The binder covers a surface of the target, a DUF4399 domain-containing protein from Leptolyngbyaceae, that is formed mainly by β-strands and the loop near its C-terminus. The structures and binding outcomes described here are all computed predictions, not measurements.

Target sequence: MLMVPAGQPVPEITVDIFPDPVNGWNLQVQTANWTFAPEAVNTASNLTEGHGHLYINGEQVTRIYGEWYHLPSLPPGEHVVTVGLNANGHEMLMYEGEPIEASVTVIVPDTAANM

Starting minibinder, 94 residues: GPPNGAYPPGSLEGEKLLESLYPYRVDVVVVQNDGKVRRYPIRAKTKRVARKAMEKIRDLARSGDPKFLDYFKSPEGLLELLRDVKDDIVIEQR

The predicted pose of the binder on its target:
Amino acid sequence: MLMVPAGQPVPEITVDIFPDPVNGWNLQVQTANWTFAPEAVNTASNLTEGHGHLYINGEQVTRIYGEWYHLPSLPPGEHVVTVGLNANGHEMLMYEGEPIEASVTVIVPDTAANM
Amino acid sequence: GPPNGAYPPGSLEGEKLLESLYPYRVDVVVVQNDGKVRRYPIRAKTKRVARKAMEKIRDLARSGDPKFLDYFKSPEGLLELLRDVKDDIVIEQR
Repeated sequence: MLMVPAGQPVPEITVDIFPDPVNGWNLQVQTANWTFAPEAVNTASNLTEGHGHLYINGEQVTRIYGEWYHLPSLPPGEHVVTVGLNANGHEMLMYEGEPIEASVTVIVPDTAANM
Repeated sequence: GPPNGAYPPGSLEGEKLLESLYPYRVDVVVVQNDGKVRRYPIRAKTKRVARKAMEKIRDLARSGDPKFLDYFKSPEGLLELLRDVKDDIVIEQR
């Protein structure tokens, strides 16, 4: 993990999710003080650029390199969708002892299974 | 002086105050029986309150309570579900 020190701009992230008109969901990832840098992945880390890690219920699904990502349909149940900021070396960014991440919880009840 | 000692809803000043008082987001998106999707951006005063709110919602969803979706028909219903922490959260309408 990499700690962002106090007294400098701290990367920020928000996550929103929207139903796709045809199928699945469209995940919107917005950031401040951060640059997604897919070209620099696996190179030396710094505190201002990198990628996102997408988790669903704590299980890593993929990397995020941009504002929009399409998810397929979600089965019935509760899904905690989390995106955390990671440096180019894949270290989780931390501020004041906490990961720099955002989450949205999506609840698909059993009665909506036919959707 | 002006008649409002508080900022108008949706103003830039009101949103900055809200973010400073309730910095932790707990966003919930619920699919209703008719296929409509309801979104509830929730802000909390502390990380512990945000975690409590999320856990209460998930526990209710897992309980099989037939009234689960009724709590998500309005912000007022959701506040009733979350009444133990209602003074420490705000539900934003989008």

In the starting model, the binder's first strand pairs with a target strand through backbone hydrogen bonds to Thr105 and Ile107. Its second strand lies over target Phe18, Pro19 and Trp25, while its second and third helices reach target Glu78, Val80, Glu98, Ile107 and Pro109. Each variant is built on, and compared with, the best design so far, called the parent.

The first variant combines Val31Leu and Lys47Ser. Val31, on the first strand, touches target Trp25, Val108 and Ala112, and Lys47, on the second helix, forms a salt bridge with target Glu98. The pair leaves the binder a stronger predicted binder, and this variant becomes the parent. Leu31 keeps the backbone bond to Ile107 and trades Val108 for Pro109, while Ser47 makes no lasting contact. Binder Arg25 and Asp27 also cease to engage target Asp16. Leucine's longer reach may help, but this variant cannot separate the substitutions.

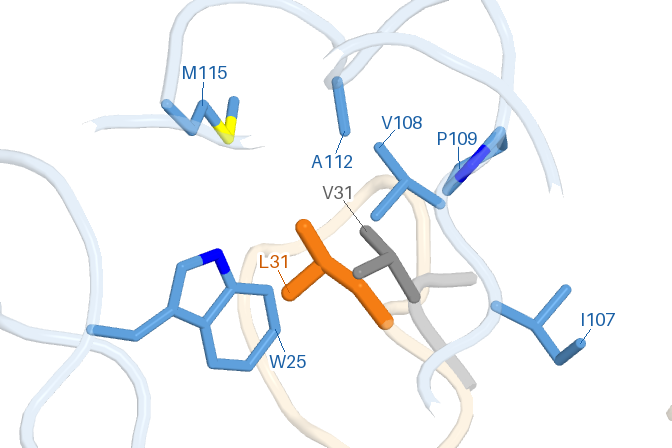
Val31Leu near target Trp25, Ile107 and Pro109, with the old side chain in gray, the new one in orange and target residues in blue. Each close-up shows one of several predicted models, with close polar atoms joined by dashes; the text follows the consensus of the predictions, so the two can differ.

Arg39Asn alters a second-strand residue that rests against target Phe18 and hydrogen-bonds to the backbone of Ile17. If it is made, the binder is predicted to bind far worse. No reliable complex emerges, perhaps because asparagine is too short to supply both interactions.

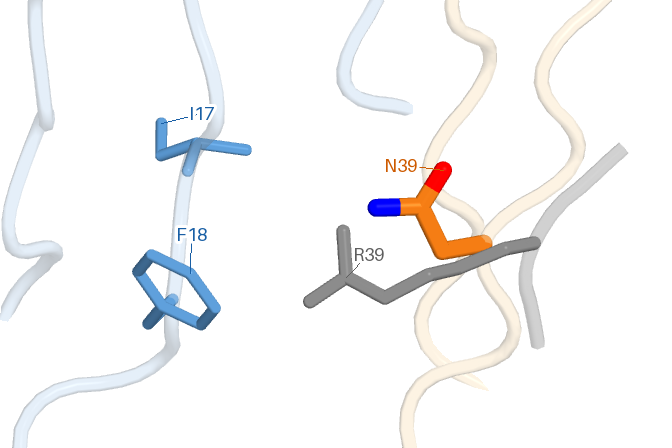
Arg39Asn beside target Ile17 and Phe18.

Leu31Val restores valine where leucine touches target Trp25, Pro109 and Ala112, leaving Ser47 in place. Relative to the parent, it is predicted to be highly detrimental. Valine keeps these neighbors and adds Val108 and Met115, so the contacts do not explain the loss. The reversal does suggest that leucine drove the earlier gain.

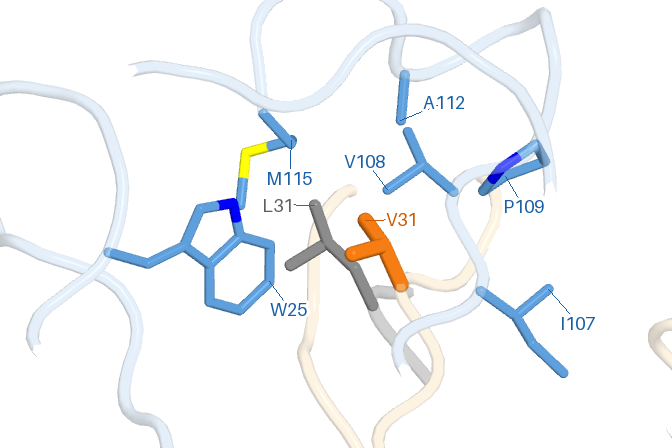
Leu31Val among target Trp25, Val108, Pro109, Ala112 and Met115.

Asp27Pro changes a first-strand residue whose backbone bonds to target Thr105. With it, the binder is expected to hold the target more firmly, and proline is carried forward. Pro27 preserves the bond and settles against target Ser103 and Val104. Its ring probably adds nonpolar contact and stiffens the strand, while removing a charge from the interface.

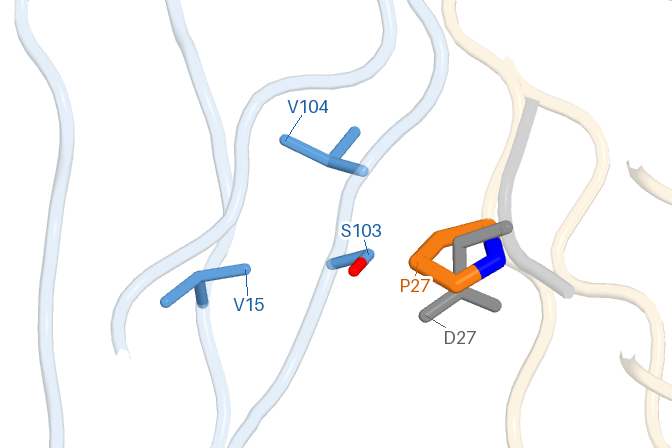
Asp27Pro beside target Val15, Ser103 and Val104.

Val28Asn and Arg39Ile come together. Val28 touches target Thr105, and in this parent Arg39 forms a salt bridge with target Asp16 alongside its earlier contacts. They leave the binder a much weaker predicted binder, with no dependable placement on the target. Asparagine favors strands less than valine does, and isoleucine offers neither charge nor a side-chain hydrogen bond, so either could be responsible.

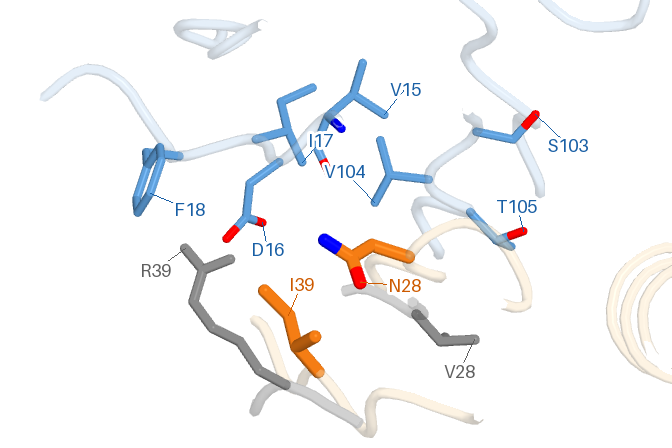
Arg39Ile and Val28Asn, laid onto the parent's pose, near target Asp16, Ile17, Phe18 and Thr105.

Leu31Tyr puts an aromatic ring where leucine now meets target Trp25, Ala112 and Met115. If it is made, modelled binding is far worse. Tyr31 keeps Trp25 but reaches Pro19 instead of the C-terminal residues, and binder Asn33 loses its hydrogen bond to target Thr111. The ring may be too large for the space that leucine occupies.

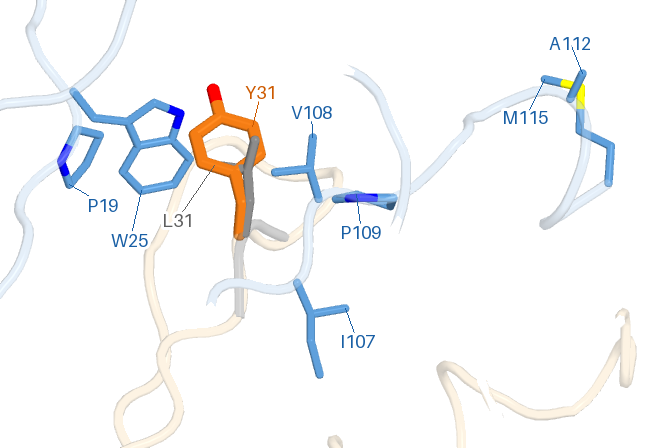
Leu31Tyr near target Pro19, Trp25, Ala112 and Met115.

Phe72Trp enlarges a third-helix residue that leans on target Ile107. It is likely to be very detrimental to binding in the model. Trp72 has no persistent target contact, and binder Met54 shifts from target Val80 to Thr105, suggesting that the larger ring disturbs how the helices sit.

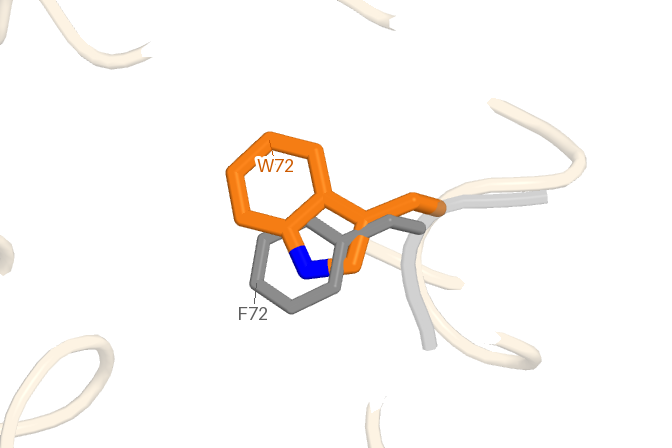
Phe72Trp, with the parent laid onto the variant's pose and no target residue close enough to be drawn.

Val30Leu lengthens a first-strand side chain that also touches target Ile107. With it, the binder is predicted to hold the target far less firmly, and its position becomes uncertain. Binder Phe68 and Phe72 meet the same isoleucine, so there may be no room for more bulk.

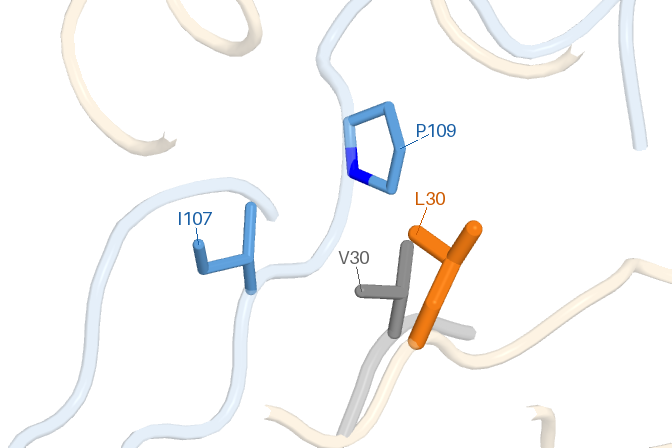
Val30Leu beside target Ile107 and Pro109.

Val29Thr affects the center of the paired strand, where valine contacts target Ile17 and Val104 and bonds through its backbone to Thr105 and Ile107. It leaves the binder much weaker in predicted affinity. Thr29 retains the backbone bonds and Ile17 but loses Val104, and binder Val37 parts from target Trp25. Threonine has nearly valine's shape, so the likely cost is a hydroxyl in a hydrophobic site.

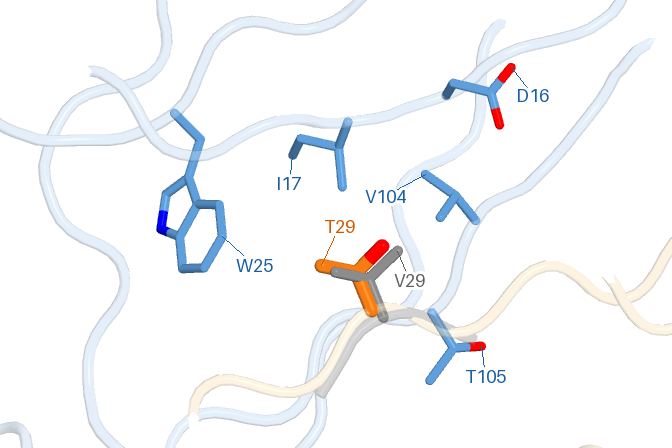
Val29Thr near target Ile17, Trp25, Val104 and Thr105.

Pro27Phe is paired with Val30Leu, replacing the residues that touch target Ser103 and Val104, and Ile107, respectively. If both are made, the binder is expected to bind far worse. No credible arrangement of the complex is found. Since Val30Leu has this effect alone, little can be learned about phenylalanine.

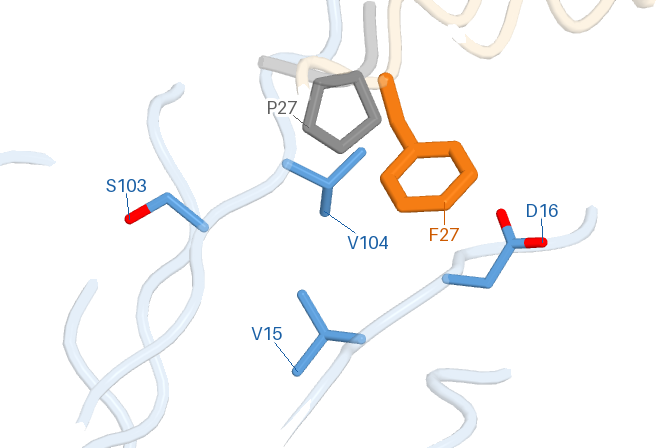
Pro27Phe near target Asp16, Ser103 and Val104.

Pro27Val and Val28Leu change adjacent residues that cover target Ser103, Val104 and Thr105. Together they are predicted to be strongly detrimental. Val27 loses Ser103 and Leu28 extends to Ile107, while binder Val37, Met54 and Phe72 lose their contacts with the target. Leucine may crowd out Phe72, although the loss of proline could matter as much.

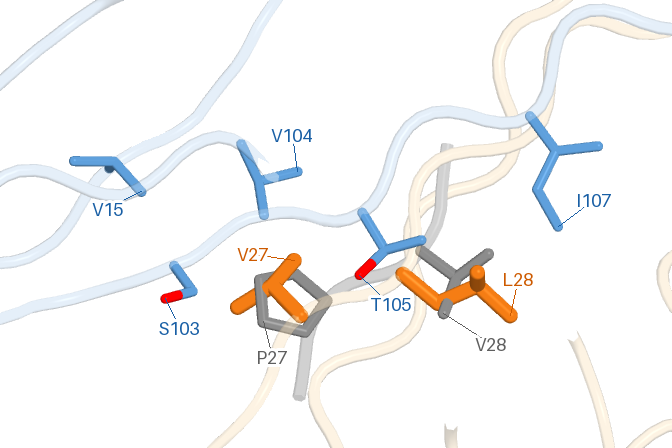
Pro27Val and Val28Leu along target Ser103, Val104, Thr105 and Ile107.

Arg39Phe replaces the arginine that engages target Asp16, Ile17 and Phe18. With it, the binder's predicted hold is far less firm, and no well-defined complex results. A ring could in principle stack against Phe18, but it cannot form the salt bridge or hydrogen bond. All three replacements tried here lack arginine's long reach to a charged tip, which appears to be what the site requires.

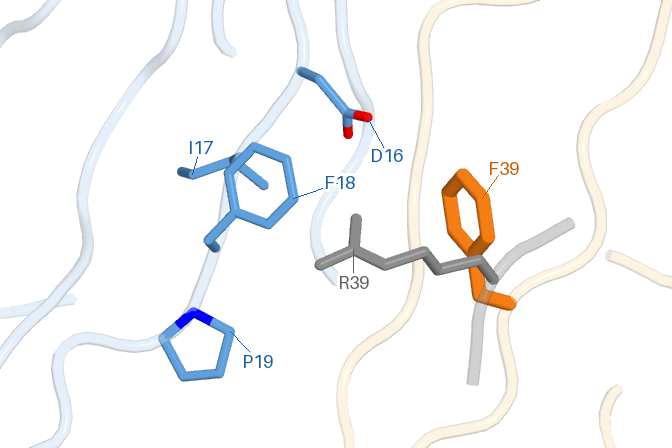
Arg39Phe, laid onto the parent's pose, beside target Asp16, Ile17 and Phe18.

Leu31Thr accompanies Ala61Glu. Leu31 touches target Trp25, Ala112 and Met115, and Ala61, on the second helix, touches target Glu78. The combination leaves the binder a much weaker predicted binder. Of those neighbors Thr31 keeps only Trp25, and Glu61 brings a negative charge close to Glu78. Reduced hydrophobic contact and repulsion are both plausible causes.

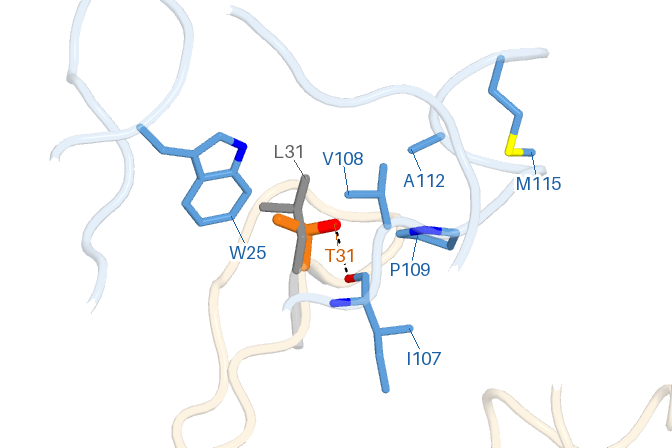
Leu31Thr near target Trp25, Ile107, Ala112 and Met115.

Arg58Gly and Phe68Lys alter the second and third helices, where Arg58 lies against target Glu78 and Phe68 against target Ile107. If both are made, computed binding is far worse. Gly58 only grazes Glu78 and Lys68 finds no stable partner, although binder Arg62 gains a salt bridge with Glu78. Glycine may loosen its helix and lysine may leave Ile107 less covered, but their effects are not separable.

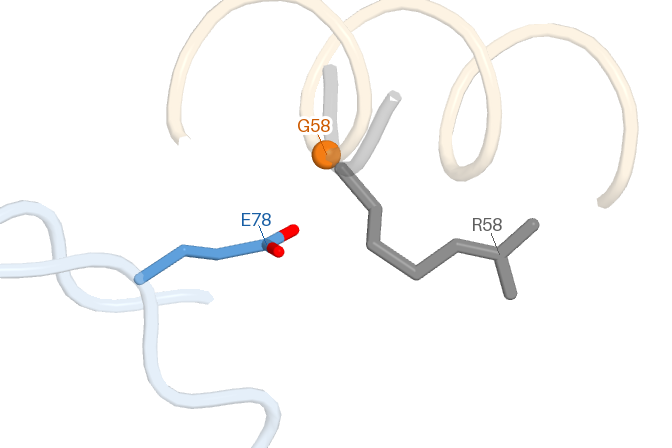
Arg58Gly beside target Glu78.

Phe68Glu changes the same Ile107-facing phenylalanine on its own. It is predicted to be highly detrimental relative to the parent. Glu68 merely brushes target Glu78, and the second helix shifts its contacts, with Met54 leaving target Val80 and Arg58 leaving Glu78. Both charged replacements forfeit Ile107, suggesting that position 68 needs a hydrophobic side chain.

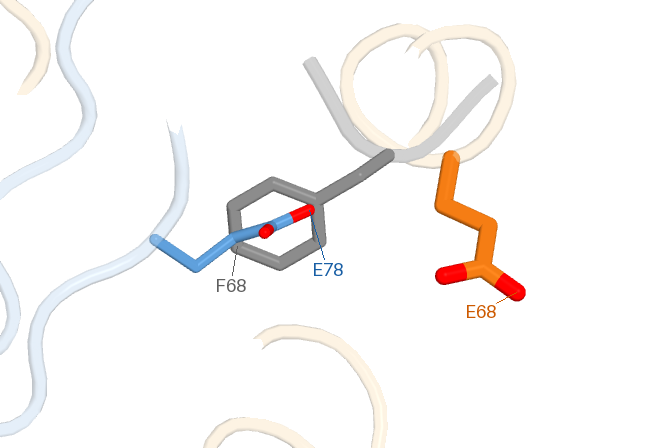
Phe68Glu near target Glu78, with the parent laid onto the variant's pose.

Val30Ala shortens the first-strand valine that touches target Ile107. With it, the binder is expected to hold the target more firmly, and this variant becomes the parent. Ala30 still reaches Ile107, while binder Leu31, Asn33 and Val37 lose contact with target Ala112, Thr111 and Trp25, respectively. These contacts do not account for the gain, but the opposite result with leucine suggests a tight space in which a methyl group fits best.

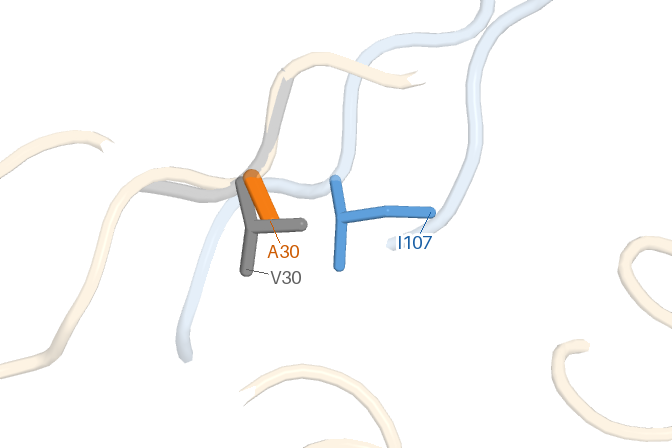
Val30Ala beside target Ile107.

Ser47Lys returns lysine to a second-helix position where serine has no lasting target contact. It leaves the binder about equally good in prediction, so the parent is retained. Lys47 restores the salt bridge with target Glu98, and contacts with target Thr111, Ala112 and Met115 reappear elsewhere. The bridge may add little because such peripheral charges are already well solvated.

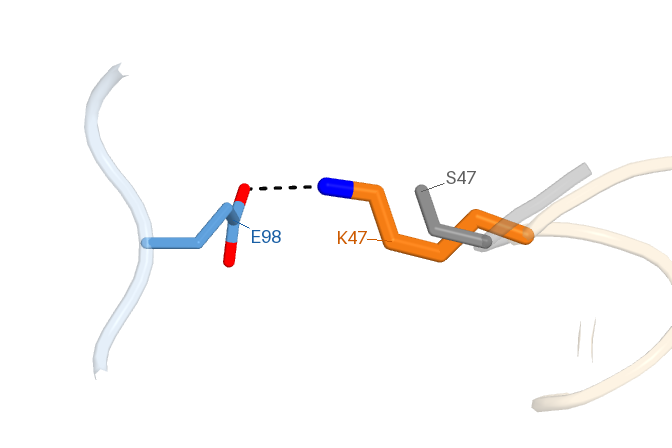
Ser47Lys beside target Glu98.

The best design overall therefore carries Asp27Pro, Val30Ala, Val31Leu and Lys47Ser. It is predicted to bind far better than the starting design, and its interface is modelled with confidence.

Final sequence: GPPNGAYPPGSLEGEKLLESLYPYRVPVVALQNDGKVRRYPIRAKTSRVARKAMEKIRDLARSGDPKFLDYFKSPEGLLELLRDVKDDIVIEQR

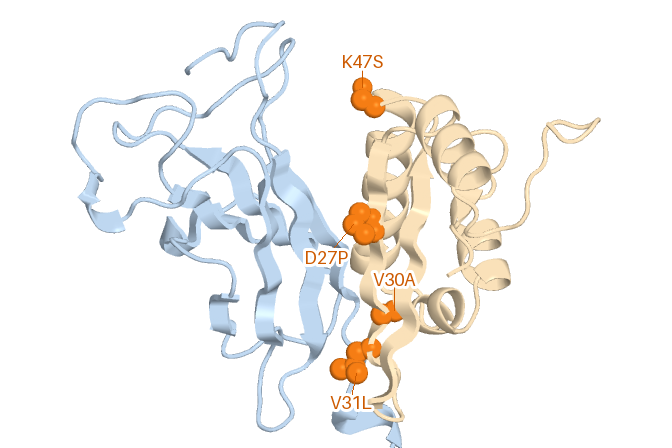
The final complex, with the target in pale blue, the binder in pale orange and the side chains that differ from the start as orange spheres.

For this target, the predictions favor a binder strand at positions 27 to 31 that pairs with the backbone of target Thr105 and Ile107 and carries closely sized nonpolar side chains. These are proline at 27 against target Ser103 and Val104, valine at 29 against Ile17 and Val104, alanine at 30 against Ile107, and leucine at 31 against Trp25 and Pro109. Valine at 28 also seems worth keeping, although it was never changed alone. Beyond this strand, the predictions favor arginine at 39 to engage target Asp16, Ile17 and Phe18, and phenylalanine at 68 and 72 to cover Ile107, while position 47 accepts serine or lysine. They disfavor added bulk at 30 or 72, valine or tyrosine at 31, a hydroxyl at 29, loss of the arginine at 39 and charge at 68. Less certainly, they also argue against an acidic residue facing target Glu78.